The target is the N-terminal domain of a Paenibacillus protein annotated as containing a purple acid phosphatase N-terminal domain. The binder is a nanobody, and its site is a patch of beta strands with adjoining loops.

Target sequence: MAKDDYGNYVKSEVYKFTTLSLSEPLIITGVQAYSTGTTFTKFEWSTNHNATSALYFGVDPLNLDQTAITVEDGGTLHLAYADQLTPGTTYYYQVVAKDDYGNYVKSEVYKFTTLTENK

Starting nanobody: EVQLVESGGGLVQPGGSLRLSCAASGRTFRYNSAGWYRQAPGKGRELVAGIDNLGIKTGYADSVKGRFTISRDNAKNTLYLQMNSLRPEDTAVYYCAFGIQSLTSGRPRSAKYWGQGTLVTVSS

Here is the predicted structure of the unmutated complex.
């Protein structure tokens, strides 16, 4: 058994060498809009580990040109809202998320419809 | 509560450059879209540039595309606007804004929080 420059015995080289860093896949779940009013909605979604995320929305499902206002992010529970919406209008939305390992994922595109103004 | 403080404005000659900074307080800065607006005398406030919290989507007014660059440093809670090739028509008070929903809109959008503004004057 040989001693290295730090006084340690060489044990198993497999345990002494760091291989490539591995990360688990980043997964978005539980995406929904709720408490939807005439000009306002809340959103929630989850990730399987800590992530920074954003929610994009718009009236054209191929051009989500607005971004929701985030209330809670950076962990696994994510909360946001949008306001100044048009009543009686269908909006499409999609969540994207990024973690510290370089994973970047997108949810499906979902929709919600604001209430109409009666009277 | 979010507080925003702009800096870096001043007097500069046409063709010159300035870099604006916006120092933000509060834990939610890094989770939200931010932008720079400007207001020239006698005009409405207009969006100049916006950036999402991830640093992936950016948007610019047509009048500044190719000359201005928005960026952010979430570790420092700071938003930047690099302004190059400045023109007299860029003269305005520039405002940092936080909590914006549109990055590229041709229409004014309400922001949730605003700074006090920094004056940029481009004059020979």
């Amino acid at each position: 058994m040989a001693k290295d420059d730090y006084g340690n015995y060489v044990k198993s080289e497999v345990y002494k060498f760091t291989t490539l860093s591995l990360s688990e896949p980043l997964i978005i779940t539980g995406v929904q809009a709720y408490s939807t009013g005439t000009t306002f909605t809340k959103f929630e979604w989850s990730t399987n580990h800590n992530a920074t995320s954003a929610l994009y929305f718009g009236v054209d499902p191929l051009n989500l040109d607005q971004t929701a206002i985030t209330v809670e992010d950076g962990g696994t529970l994510h909360l946001a809202y949008a306001d100044q919406l048009t009543p009686g209008t269908t909006y499409y939305y999609q969540v994207v998320a990024k973690d510290d390992y370089g994973n970047y994922v997108k949810s499906e595109v979902y929709k919600f419809t604001t209430l109409t103004e009666n009277k | 509560e979010v507080q925003l403080v702009e800096s870096g404005g001043g007097l500069v000659q046409p063709g010159g450059s300035l870099r604006l900074s916006c120092a933000a307080s509060g834990r939610t800065f890094r989770y939200n879209s931010a932008g720079w607006y400007r207001q020239a005398p006698g005009k409405g406030r207009e969006l100049v540039a916006g950036i999402d919290n991830l640093g992936i989507k950016t948007g610019y007014a047509d009048s500044v595309k190719g000359r201005f660059t928005i960026s952010r440093d979430n570790a420092k809670n700071t938003l930047y606007l690099q302004m190059n090739s400045l023109r007299p028509e860029d003269t305005a008070v520039y405002y940092c804004a936080f909590g914006i929903q549109s990055l590229t809109s041709g229409r004014p959008r309400s922001a949730k929080y605003w700074g006090q503004g920094t004056l940029v004057t481009v004059s020979s």

Numbering is sequential along each chain, with no antibody scheme applied. All structures and binding effects here are computed, and none has been measured.

At the start, CDR1 (Arg27, Tyr31, Asn32) lies along the target's Thr70 to Gly74. CDR2 (Asp52 to Lys57) meets the target's Thr52 to Tyr56, Leu64 and Tyr104. CDR3 (Gln101, Lys112) reaches the target's Thr67, Ile69 and Tyr81 to Asp83. Every mutation is in the nanobody, and each mutant is built on and compared with the current lead, initially this starting design.

The first mutant, Thr28Lys with Ser110Asn, ranks about level with the start. Position 28 in CDR1 only grazes target Val71 with either side chain. In CDR3, Ser110 brushes target Gln84, and Asn adds just a faint touch on target Asp83. These look like rim positions, and neither mutation is kept.

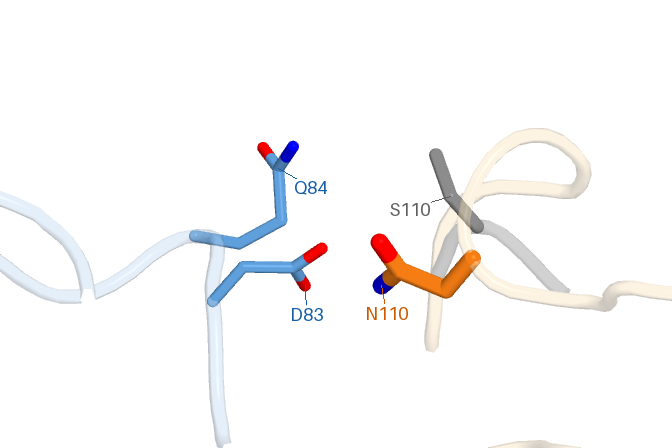
Ser110Asn near target Asp83 and Gln84, with the old side chain gray, the new one orange and target residues blue. These views use one predicted model apiece and draw its polar contacts as dashes; a bond that most other predictions lack is treated as absent in the text.

With Gly99Asn and Arg109Tyr, both in CDR3, predicted affinity falls. Gly99 hardly reaches target Ile69, whereas Asn rests against it. Tyr109 trades the arginine's light touch on target Gln84 for packing on target Ile69 and Asp83. The added contact doesn't pay, perhaps because Asn crowds a spot suited to glycine, or because a positive charge disappears near an acidic residue.

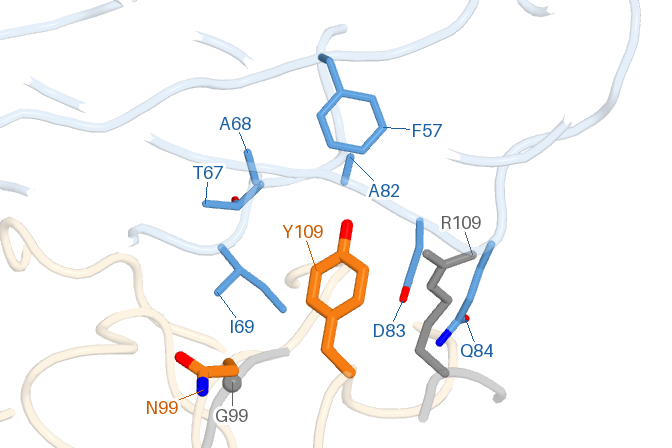
Arg109Tyr and Gly99Asn, with the old binder overlaid on the new pose, near target Ile69, Asp83 and Gln84.

Tyr31Val leaves the ranking essentially unchanged. The CDR1 tyrosine lies across target Thr70, Asp73 and Gly74 and hydrogen bonds to the Asp73 backbone. Valine retains only the packing on Thr70 and the bond from its own backbone to that residue. The tyrosine's longer reach therefore seems dispensable, though with no gain from the swap, Tyr stays in the lead.

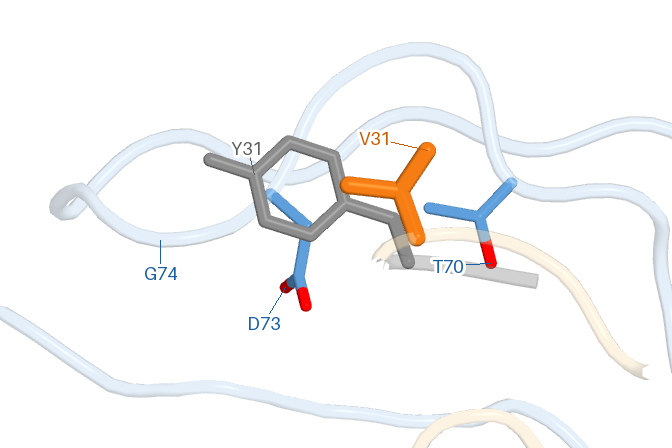
Tyr31Val beside target Thr70, Asp73 and Gly74.

Lys57Arg together with Ser102Arg outperforms the lead in silico. In CDR2, Arg57 does what Lys did, packing on target Tyr56 and hydrogen bonding to the backbone of target Leu64. In CDR3, Ser102 scarcely reaches target Asp65, while Arg forms a salt bridge with it and leans on target Gln66. The bridge is the visible novelty, but a flat guanidinium group can also sit well against an aromatic ring, so either mutation could be responsible. Both go into the new lead.

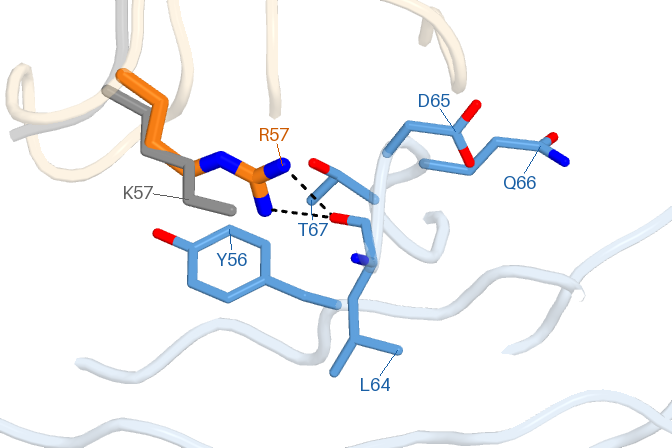
Lys57Arg with target Tyr56 and the stretch from Leu64 to Thr67.

Asn32Gln paired with Arg102Ser makes no appreciable difference to predicted affinity. Gln32 preserves the asparagine's hydrogen bond to the backbone of target Thr70, and its packing shifts from Thr70 to target Ile69. Ser102 loses hold of target Asp65 and Gln66. Unless Gln32 is compensating, that salt bridge is worth less than it looks. The lead stays as it is.

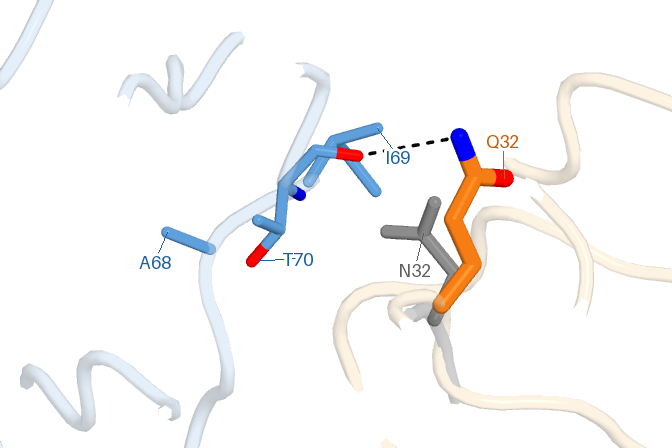
Asn32Gln alongside target Ala68, Ile69 and Thr70.

Combining Tyr31His with Arg102Leu sends predicted affinity sharply down. His31 keeps its backbone bond to target Thr70 but packs only on target Asp73. Leu102 replaces the salt bridge to target Asp65 with a backbone pairing to target Thr67, which the binder's Gln101 loses. The binder's Asn32 also lets go of Thr70, and new contacts elsewhere, such as binder Leu54 on target Val96, don't make up for it. A disturbed fit along the Thr70 strand is a plausible cause, though neither mutation can be singled out.

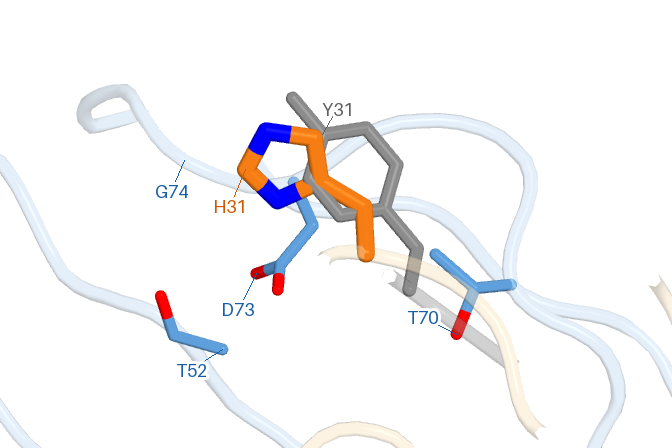
Tyr31His near target Thr70, Asp73 and Gly74.

The Gln101Leu, Arg102Ser mutant ranks lower. Leu101 still pairs with the backbone of target Thr67 and packs on target Ile69, with target Ala68 replacing Ala82 as its other neighbour. It cannot, however, make the glutamine's hydrogen bond to the backbone of target Asp83. Ser102 gives up the salt bridge, and binder Tyr31 loses its backbone bond to target Thr70. Since Ser102 is tolerated alongside Gln32, the missing amide at 101 is the likelier cause.

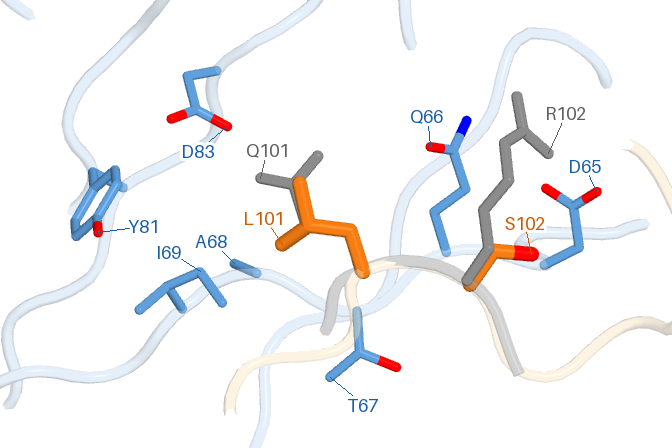
Gln101Leu and Arg102Ser among target Asp65 to Ile69, Tyr81 and Asp83.

Arg57Lys plus Ile100Val underperforms badly in silico. Lys57 makes the same contacts as Arg with target Tyr56 and Leu64, and CDR3 position 100 merely skims target Thr67 and Ile69 before and after. The contacts don't explain a drop this large from such conservative swaps.

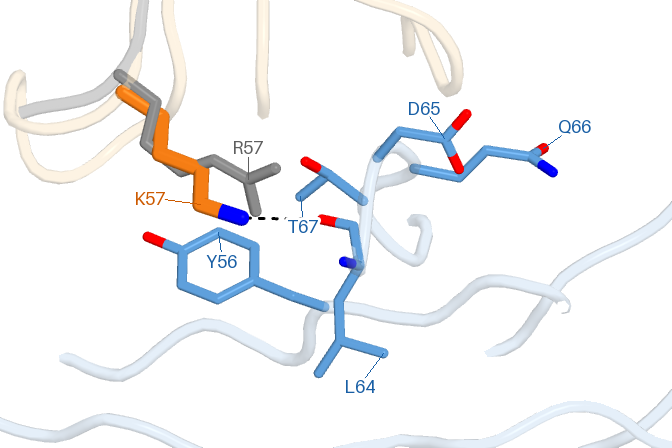
Arg57Lys facing target Tyr56, Leu64 and Asp65.

Next comes Gly99Ser with Ile100Val, and predicted affinity falls steeply. Ser99 presses on target Ile69, where glycine leaves room, and Val100 loses the isoleucine's faint touch on that residue. Both side chains tried at 99 add contact with Ile69 and both appear in weaker-ranked mutants, which hints that the loop needs glycine's small size or flexibility. Each comes with a second mutation, so that remains an inference.

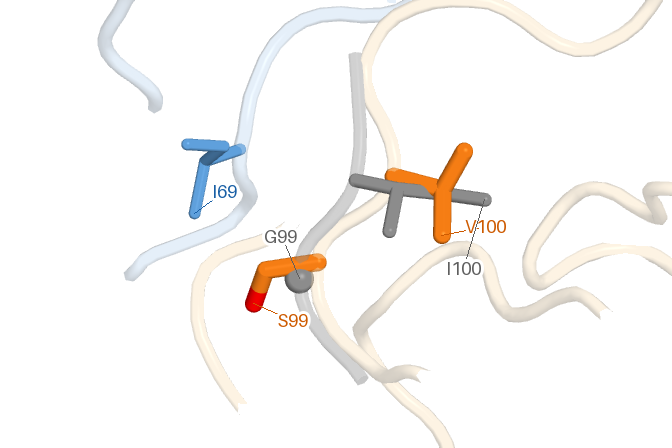
Ile100Val and Gly99Ser next to target Ile69.

Asn53Leu ranks on a par with the current lead. The CDR2 asparagine hydrogen bonds to the backbone of target Ser53, while leucine packs on target Ala54 instead. A small hydrophobic contact seems a fair trade for the polar one, and the lead keeps Asn.

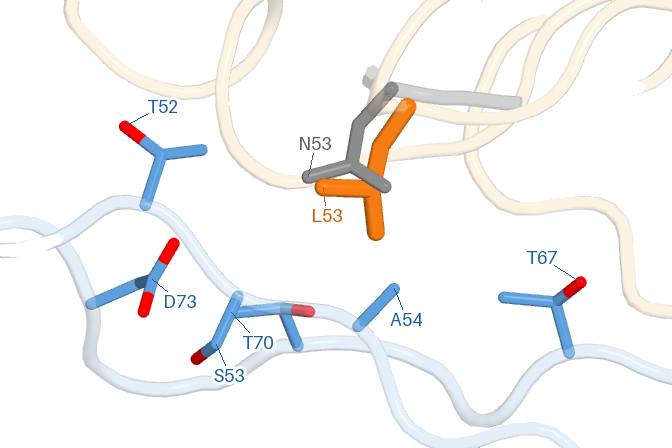
Asn53Leu near target Thr52, Ser53 and Ala54.

Predicted affinity drops with Lys112Tyr. This CDR3 lysine lays its aliphatic chain on target Tyr81 and ends in a salt bridge with target Asp83. Tyrosine makes no lasting contact with the target at all. The spot apparently suits a flexible, positively charged side chain that can serve both neighbours at once.

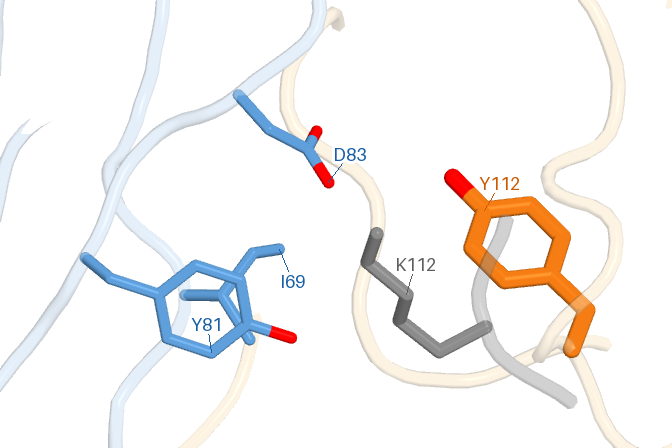
Lys112Tyr by target Ile69, Tyr81 and Asp83.

Arg57Met with Arg102Tyr ranks far below the lead. Met57 packs on target Tyr56 and Asp65 but has no donor for the backbone of target Leu64. Tyr102 stays against target Gln66 without the salt bridge to Asp65. Further off, binder Asn32 releases target Thr70 and binder Leu54 leaves target Lys98, while binder Gln101 picks up target Phe57. Removing both positive charges beside an acidic loop probably hurts, although their shares can't be separated.

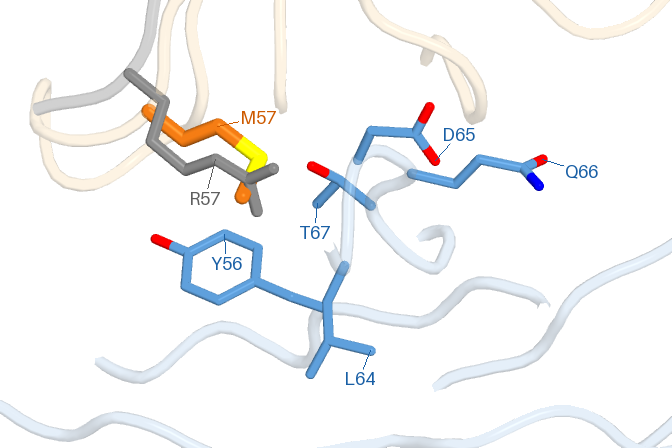
Arg57Met against target Tyr56, Leu64 and Asp65.

On its own, Asn53Thr underperforms in silico. Threonine loses the hydrogen bond to the backbone of target Ser53 and only brushes that residue and target Ala54 and Thr70. Next door, binder Leu54 comes off target Lys98. Unlike leucine, this short, branched side chain seems to offer nothing in exchange for the bond.

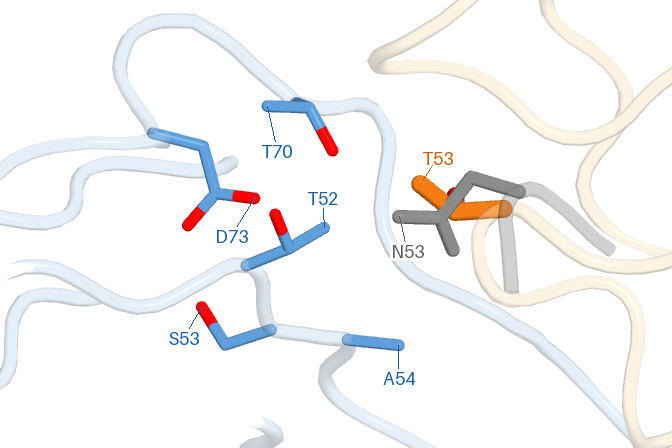
Asn53Thr near target Ser53, Ala54 and Thr70.

For Tyr31Phe with Ser105Gly, predicted affinity rises. Phe31 drops the tyrosine's hydrogen bonds and its contact with target Gly74, and lies along target Thr70, Val71, Glu72 and Asp73. Binder Asn32 gains packing on target Ile69. Position 105 in CDR3 has no stable target contact either way. A better-seated ring is an appealing explanation, and fits the earlier hint that the hydroxyl is dispensable, but glycine could also help the loop settle. This mutant becomes the current lead.

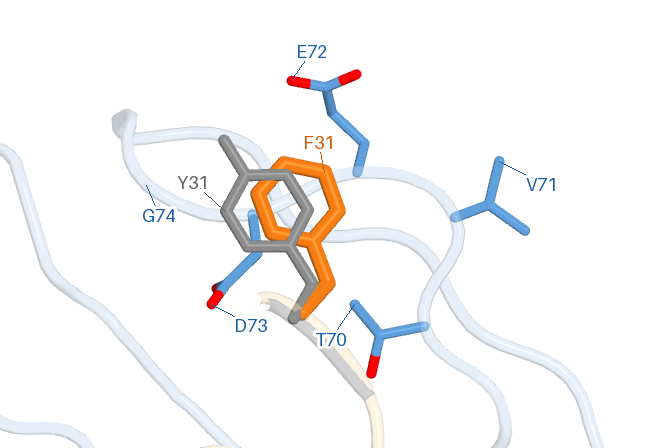
Tyr31Phe along target Thr70 to Gly74.

Ile100Val, now by itself, ranks lower. Both side chains only skim target Thr67 and Ile69, and binder Arg109 even gains a backbone hydrogen bond to target Gln84, so the contacts don't account for the loss. Isoleucine may help support the shape of CDR3. The drop is milder than when Val100 comes with Lys57 or Ser99, suggesting that those mutations carry costs of their own, although the lead has changed in between.

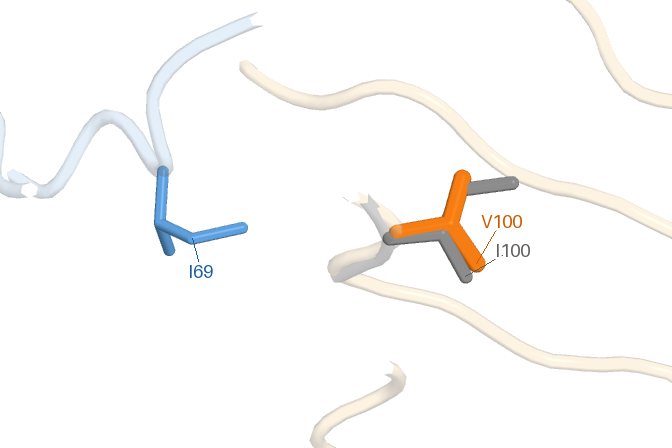
Ile100Val beside target Ile69.

Asn53His lowers predicted affinity. Histidine keeps the hydrogen bond to the backbone of target Ser53 and adds packing on target Ala54, but over in CDR1, Phe31 loses target Glu72 and Asn32 loses target Ile69. The rigid ring may be nudging the neighbouring loop. Given the leucine and threonine results, overall fit seems to matter more at 53 than the hydrogen bond alone.

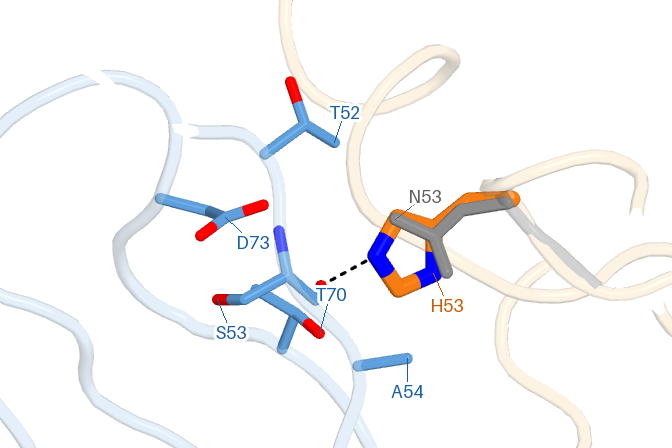
Asn53His near target Ser53, Ala54 and Thr70.

The Gly55Glu mutant ranks higher than the lead. Neither residue makes steady contact with the target from this CDR2 position. Elsewhere, binder Arg107 gains packing on target Gln84, and binder Asn32 loses its contact with target Ile69. These distant shifts don't clearly explain the gain, which might come from loop shape or longer-range electrostatics. Glu55 is carried forward.

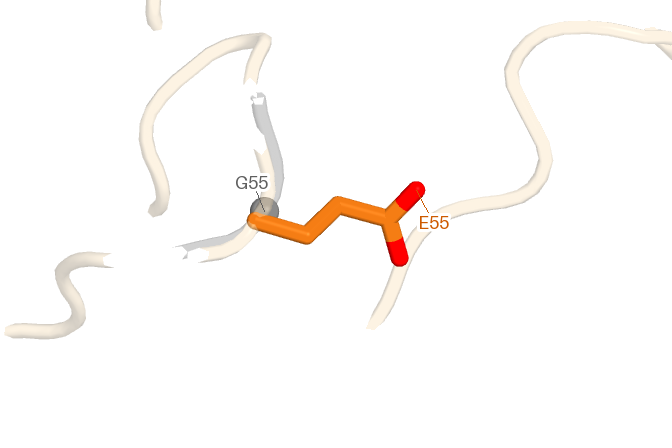
Gly55Glu, with no target residue close enough to be drawn.

With Arg102Gln and Arg107Ser, predicted affinity holds about steady. Gln102 still rests on target Gln66 but has no salt bridge to target Asp65. Ser107 gives up the arginine's hydrogen bond and packing with target Gln84, while binder Arg109 gains a backbone bond to that residue. Neither arginine looks essential here, which again points toward Arg57 as a source of the earlier gain. The lead keeps both.

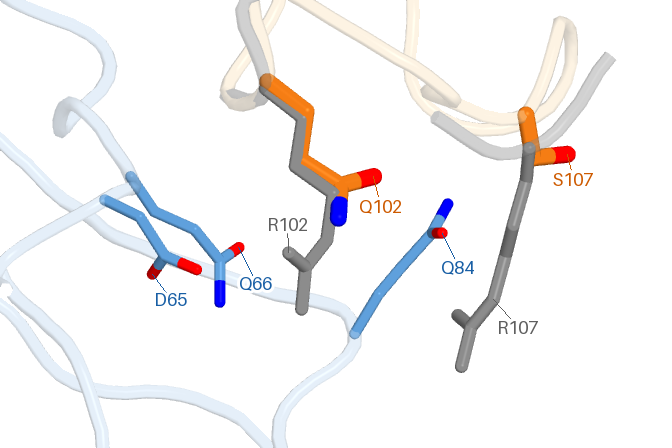
Arg102Gln and Arg107Ser with target Asp65, Gln66 and Gln84.

The best design overall carries Tyr31Phe, Gly55Glu, Lys57Arg, Ser102Arg and Ser105Gly. It ranks far above the start, and its interface is predicted with confidence.

Final nanobody: EVQLVESGGGLVQPGGSLRLSCAASGRTFRFNSAGWYRQAPGKGRELVAGIDNLEIRTGYADSVKGRFTISRDNAKNTLYLQMNSLRPEDTAVYYCAFGIQRLTGGRPRSAKYWGQGTLVTVSS

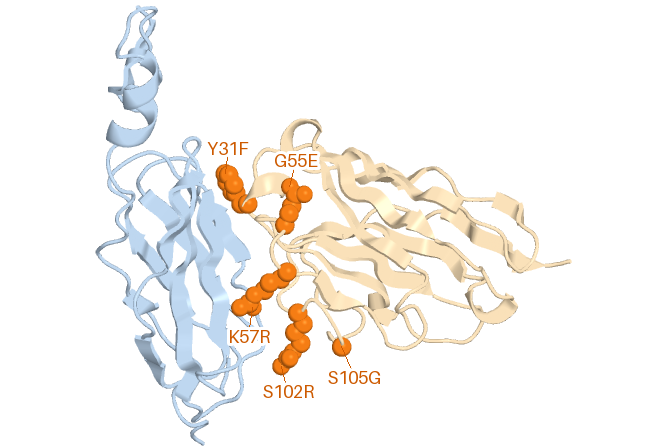
The final complex, with the target pale blue, the binder pale orange and the side chains that differ from the start as orange spheres.

For this target, the predictions favor a binder that follows the strand around target Ile69 and Thr70 and meets the nearby acidic residues with positive charge. The clearest case is binder Lys112, spanning target Tyr81 and Asp83. The paired mutants also support Arg at binder position 57, against target Tyr56 and the Leu64 backbone, and Gln at 101, whose amide reaches the target's Asp83 backbone. In CDR1 they favor a hydrophobic residue at 31, with Phe in the best design, and an amide at 32 for the target's Thr70 backbone. Binder Arg27, Asp52, Leu54 and Ile56 complete the modelled interface but are never varied.

Away from the main contacts, the predictions favor keeping Ile100, probably Gly99, and the acquired Glu55. Binder position 53 takes Asn or Leu, and 102 tolerates small or flexible polar residues in the pairs tried. The things to avoid are Thr or His at 53, Val at 100 and Tyr at 112, along with, more tentatively, a side chain at 99, Leu at 101, bulky hydrophobic residues at 102, or stripping the positive charge from both 57 and 102.